A lone tryptophan sits on one strand of the binding site in this bacterial DUF1653 domain-containing protein, among tyrosines and charged side chains. The binder designed against it was a nanobody of 124 residues, numbered sequentially along the chain, as is the target. Every structure and binding effect described here was computed rather than measured.

Target sequence: MLKLGKYRHYKQKEYEVIGVGKIEATLEDVVIYRPLYSSEHSMWVRPLSVFTENVEVDGKTMPRFEYIGE

Starting nanobody: DVQLVESGGGLVQPGGSLRLSCAYSGSDIIVYEMDWYRQAPGKERELVAGIEINQFGFADSTNYADSVKGRFTISRDSAKNTVYLQMNSLKPEDTAVYYCNADLKVSGRSYDYWGQGTQVTVSS

Structure prediction before any mutation:
Amino acid sequence: MLKLGKYRHYKQKEYEVIGVGKIEATLEDVVIYRPLYSSEHSMWVRPLSVFTENVEVDGKTMPRFEYIGE
Amino acid sequence: DVQLVESGGGLVQPGGSLRLSCAYSGSDIIVYEMDWYRQAPGKERELVAGIEINQFGFADSTNYADSVKGRFTISRDSAKNTVYLQMNSLKPEDTAVYYCNADLKVSGRSYDYWGQGTQVTVSS
């Protein structure tokens, strides 16, 4: 279960996960989140599978987003 | 295979403008974020501007280093798989190699990927 609260992207930008929802038409789970840095748009949606997957960075595996607290 | 190809660099006078392009390609490529970095001789590579690409048709999210705010604009053309950096009011201190860097997925696998760089020289 995805924790709500603050996350850090592997490029060090911080976000707040507001909730997890479903796309009505496809039933795909999505993460609803917003950037905590300066931005022109405050609400984002990304598939749960993509939000929670790992990324290869310089041959090292790390999470795309890491939970850092509420 | 993934390709990130920068173009649009060159020599320009102070106060001038340049438009950099980062064209991306790859099998089933999805780019979640594209950033422009720059590195001047003898200095560390620094973030210049970033664009987080909205996959559901909403507006993208952009951010800028303080040193370029109001002068540089990052944007994209989804039809051309290209991210742009419009650089206006250029100063000698903007002289650097500019790199694009992406958080992407290609052929089902997620990578952080760098382009080869393009030289920008601002000289009177």

In the starting model, CDR1 of the binder faced target K11, K13 and R46, while CDR2 lay against the tryptophan, W44. CDR3 reached target H9, Y10 and R64 and paired with the backbone at E56. Each round tested a substitution in the parent sequence, meaning the best design up to that point.

## Round 1: K105->Y

The CDR3 substitution K105->Y was predicted to be deleterious. The lysine had formed a salt bridge with target E53, which a neutral tyrosine cannot do. The variant yielded no reliable pose, so the lost charge pair was only a plausible cause.

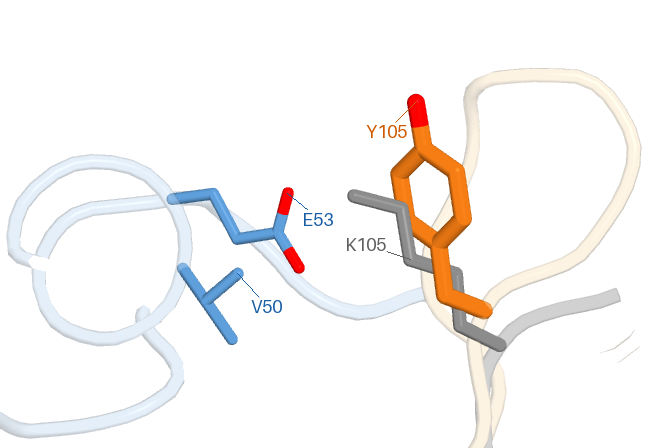
K105->Y near target V50 and E53, with the old side chain in gray, the new one in orange and target residues in blue. These views use one predicted model apiece and draw its polar contacts as dashes; the text follows the consensus of the predictions, so the two can differ.

## Round 2: I30->K

With I30->K in CDR1, predicted binding was essentially unchanged. Neither side chain made lasting contact with the target. Elsewhere, binder E52 lost its salt bridge to target R46 at no evident cost. The parent sequence was retained.

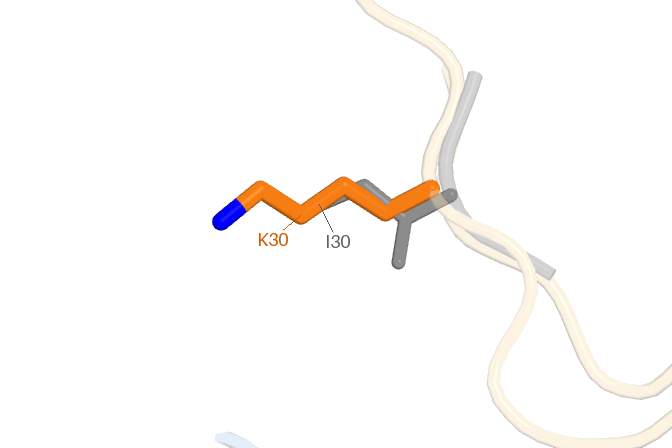
I30->K, with no target residue near enough to draw.

## Round 3: D103->Q

Computed binding went down sharply with D103->Q in CDR3. The aspartate had hydrogen-bonded to target H9, packed against H9, Y10 and R64, and formed a salt bridge with R64. Glutamine is longer and uncharged, and either difference could have mattered; the complex could not be modelled with confidence.

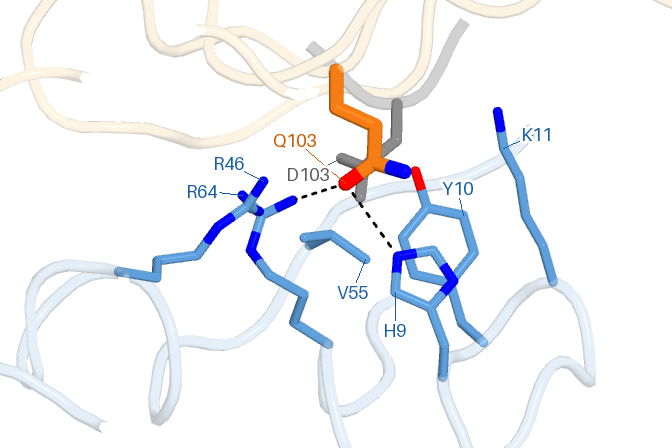
D103->Q among target H9, Y10, K11, R46, V55 and R64.

## Round 4: S110->Y

S110->Y, also in CDR3, greatly reduced predicted binding. The serine had hydrogen-bonded to target E53 and R64, rested against V55 and paired its backbone with that of E56. No dependable pose emerged for tyrosine, whose ring was probably too bulky for this niche.

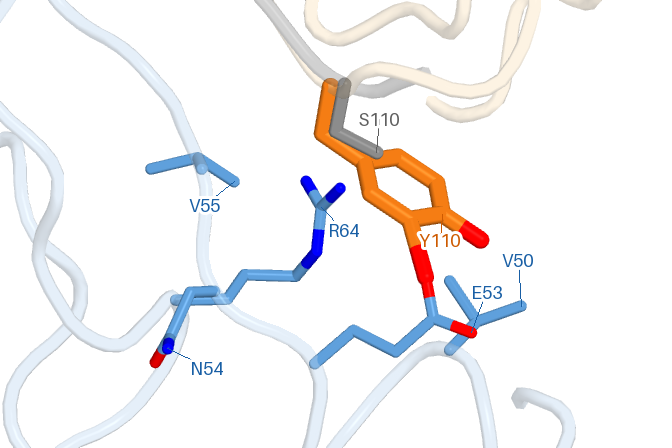
S110->Y beside target V50, E53, N54, V55 and R64.

## Round 5: F56->P

In CDR2, F56->P was predicted to be neutral. The phenylalanine had lain against target I23, V45 and P47, whereas proline made no persistent contact. Binder Q55 and F58 took up packing against V45, perhaps compensating. The substitution was not kept.

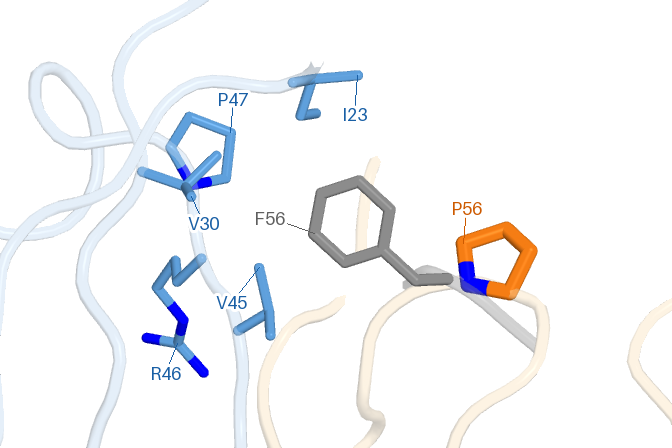
F56->P near target I23, V30, V45, R46 and P47.

## Round 6: F56->Y

F56->Y left predicted binding about the same. Tyrosine preserved the ring's packing and added a hydrogen bond to target E28, but binder Y32 lost contact with target R46, and binder E52 with both W44 and R46. Position 56 appeared tolerant, and phenylalanine stayed.

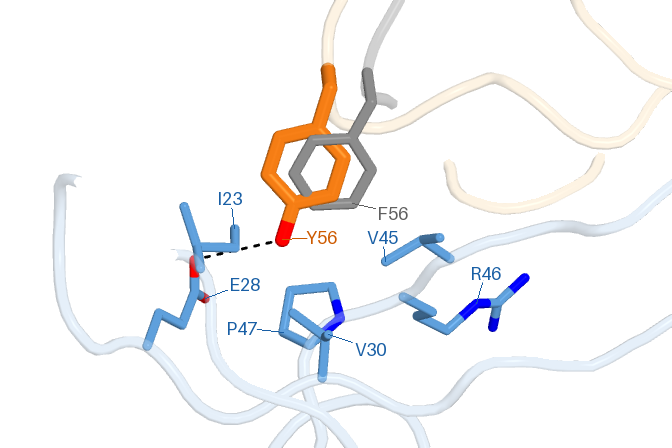
F56->Y near target I23, E28, V30, V45, R46 and P47.

## Round 7: E33->D

Computed binding went up markedly with E33->D in CDR1. The glutamate had formed a salt bridge with target K13; the aspartate paired with K11 instead. Binder S61 gained a hydrogen bond to target Y37, while binder F56 lost its packing. With the charge conserved, the shorter side chain may have let the nanobody sit more favorably against the lysines. This variant became the parent sequence.

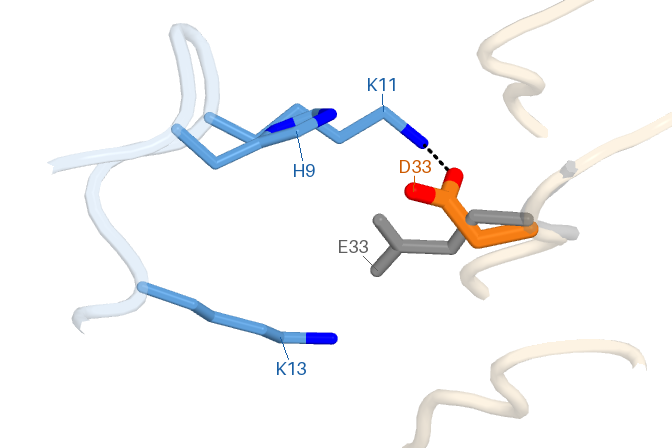
E33->D facing target H9, K11 and K13.

## Round 8: I53->F

The CDR2 substitution I53->F was predicted to be neutral. Isoleucine had only grazed target W44, and phenylalanine found no stable partner. Binder F56 regained contact with target V45 as binder E52 lost its packing on W44. The larger side chain was tolerated but not adopted.

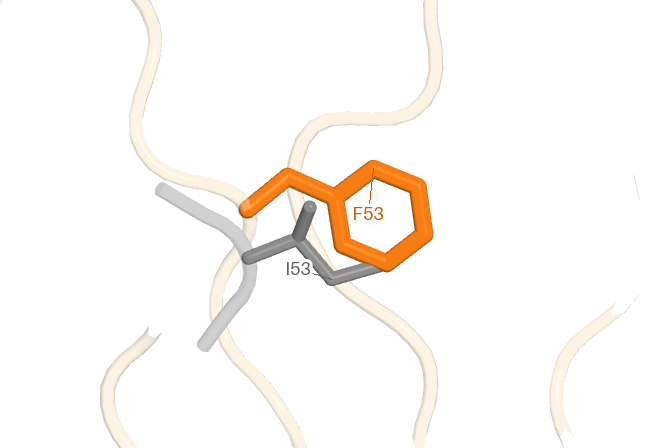
I53->F, with no target residue within drawing range.

## Round 9: D35->R

Predicted binding was reduced by D35->R in CDR1. The aspartate had bridged target K11 and K13. Arginine packed against K11 but brought a like charge close to it, and binder D33 switched its salt bridge from K11 to target R46. Losing an acid beside the lysines was the likely cause.

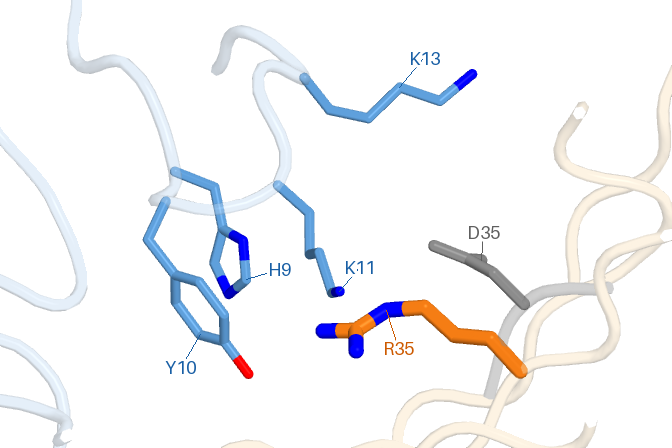
D35->R near target H9, Y10, K11 and K13.

## Round 10: D103->E

D103->E was predicted to be strongly deleterious. Glutamate kept the salt bridge to target R64 and packed against Y10, V55 and R64, but the contact with H9 disappeared, as did the backbone hydrogen bond between binder N101 and target K11. Together with round 3, this suggested that charge was not enough: the position seemed to require the short reach of aspartate.

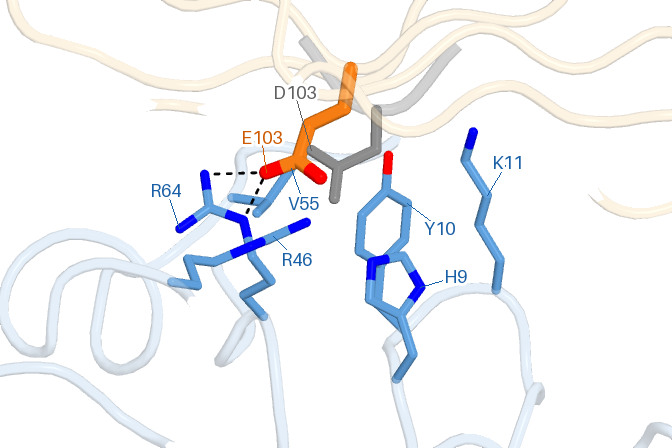
D103->E among target H9, Y10, K11, R46, V55 and R64.

## Round 11: D35->N

Computed binding fell steeply with D35->N. Asparagine is close to aspartate in size but uncharged, and the salt bridges to target K11 and K13 gave way to a glancing contact with K11. Both replacements at position 35 thus pointed to a need for negative charge, although the contacts did not clearly explain why asparagine fared worse than arginine.

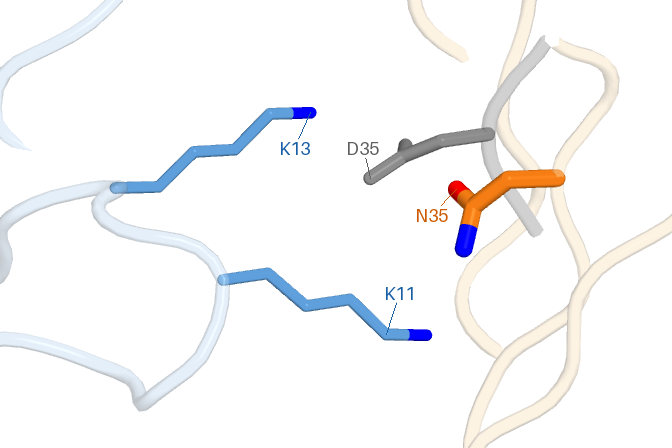
D35->N facing target K11 and K13.

## Round 12: E52->L

E52->L in CDR2 was predicted to be beneficial. In the parent sequence, the glutamate had hydrogen-bonded to target Y15, Y33 and Y37, packed against Y15 and W44, and formed a salt bridge with R46. Leucine kept only the packing on W44. Elsewhere, binder N63 gained a hydrogen bond to target K13, and binder S61 lost its bond to Y37.

Burying a carboxylate means stripping away its water, a cost that polar contacts do not always repay. A nonpolar side chain may therefore have suited this aromatic patch better. The variant became the new parent sequence.

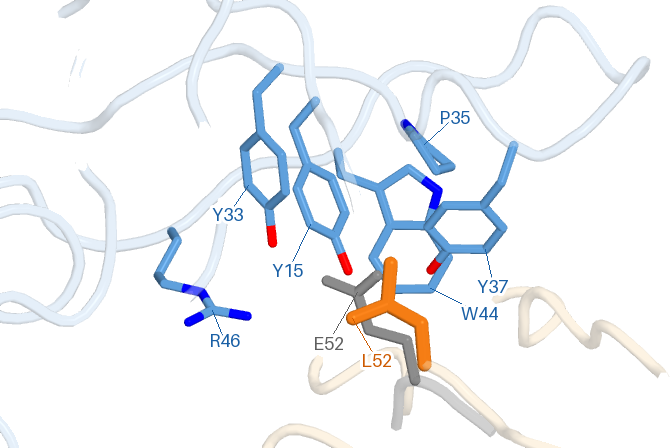
E52->L beside target Y15, Y33, P35, Y37, W44 and R46.

## Round 13: R109->Y

Predicted binding was practically unchanged by R109->Y in CDR3. The arginine's initial salt bridge to target E56 was no longer a steady feature of the parent sequence, and tyrosine did not engage the target either. Arginine remained.

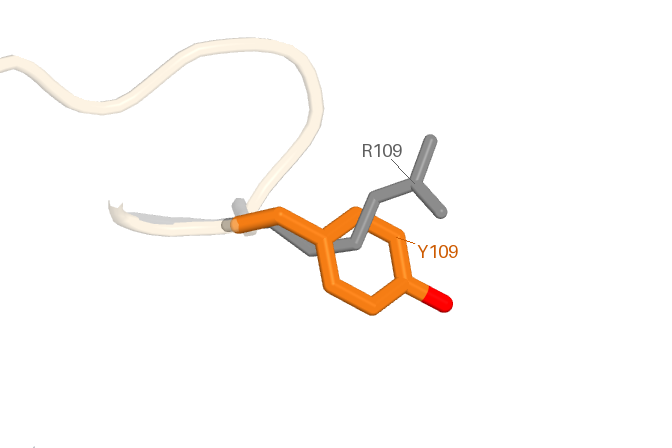
R109->Y, with no target residue close enough to show.

## Round 14: A102->P

The CDR3 substitution A102->P lowered computed binding. Alanine had brushed target Y10 and K11. Proline made a backbone hydrogen bond to Y10, and binder D103 gained a salt bridge with target R46. However, binder N101 lost a hydrogen bond to target K11, N63 its bond to K13, and Y32 its packing on R64. The rigid ring may have displaced the neighboring residues.

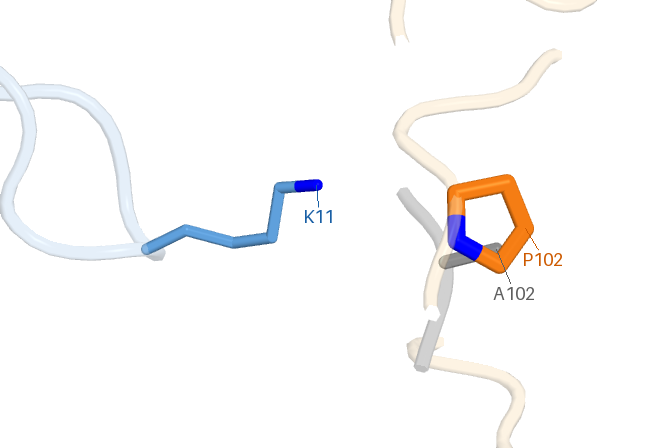
A102->P next to target K11.

## Round 15: I53->V

With I53->V, predicted binding was greatly reduced. A marginal contact with target W44 vanished, but it had also vanished with the tolerated phenylalanine, so it could not explain the result. Binder N54 also lost contact with target W44, Y32 with R46, and N63 with K13. Possibly position 53 needed enough bulk to support the shape of CDR2.

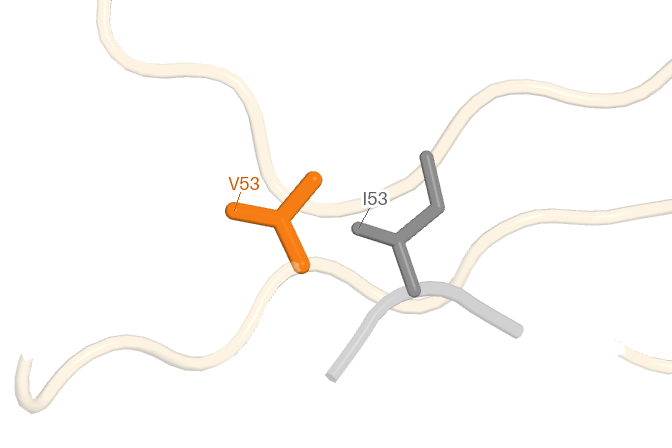
I53->V, with no target residue near enough to appear.

## Round 16: L52->H

L52->H was predicted to be deleterious. Histidine packed against target W44 as leucine had, but binder N54 lost its own contact with that ring. Like the original glutamate, histidine is more polar than leucine, which fitted a preference for a nonpolar side chain here.

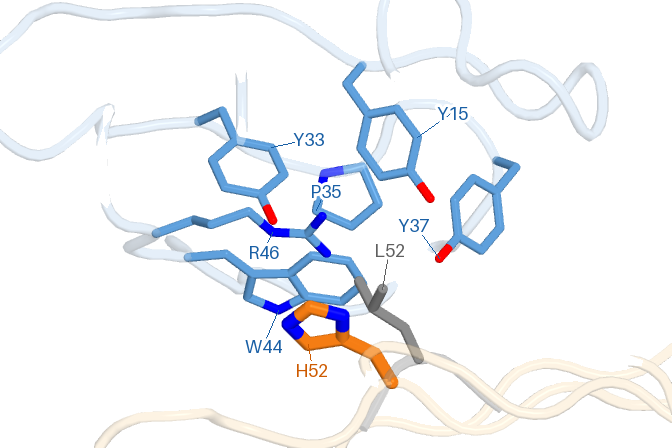
L52->H beside target Y15, Y33, P35, Y37, W44 and R46.

## What the predictions favor

The best design came from round 12 and carried E33->D and E52->L. Its predicted binding was much improved over the start, with moderate confidence in the modelled interface.

Final nanobody: DVQLVESGGGLVQPGGSLRLSCAYSGSDIIVYDMDWYRQAPGKERELVAGILINQFGFADSTNYADSVKGRFTISRDSAKNTVYLQMNSLKPEDTAVYYCNADLKVSGRSYDYWGQGTQVTVSS

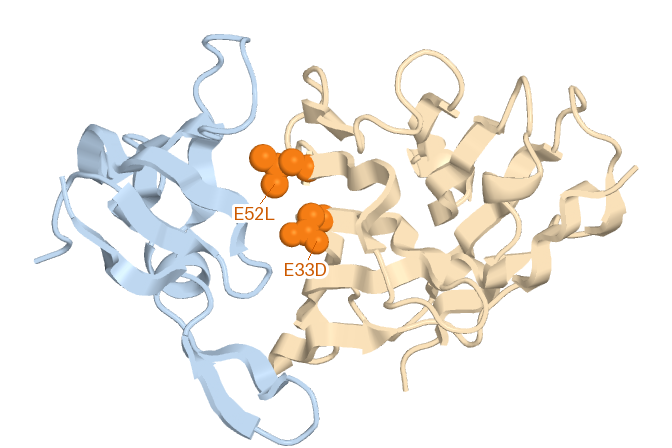
The final complex, with the target in pale blue, the binder in pale orange and the substituted side chains as orange spheres.

The predictions favor short acids at binder positions 33 and 35, facing target K11 and K13, and aspartate at 103, against target H9, Y10 and R64. They favor nonpolar leucine at 52 against target W44, lysine at 105 opposite target E53, and a small serine at 110 beside the backbone pairing with target E56. Binder Y32, N101 and D112 also contributed to the modelled interface but were never varied.

Binder positions 30, 56 and 109 tolerated the substitutions tried, without predicted gain. The models argue against removing the charge at 35 or 105, lengthening 103, placing a bulky ring at 110 or proline at 102, shrinking 53, and putting a polar side chain at 52.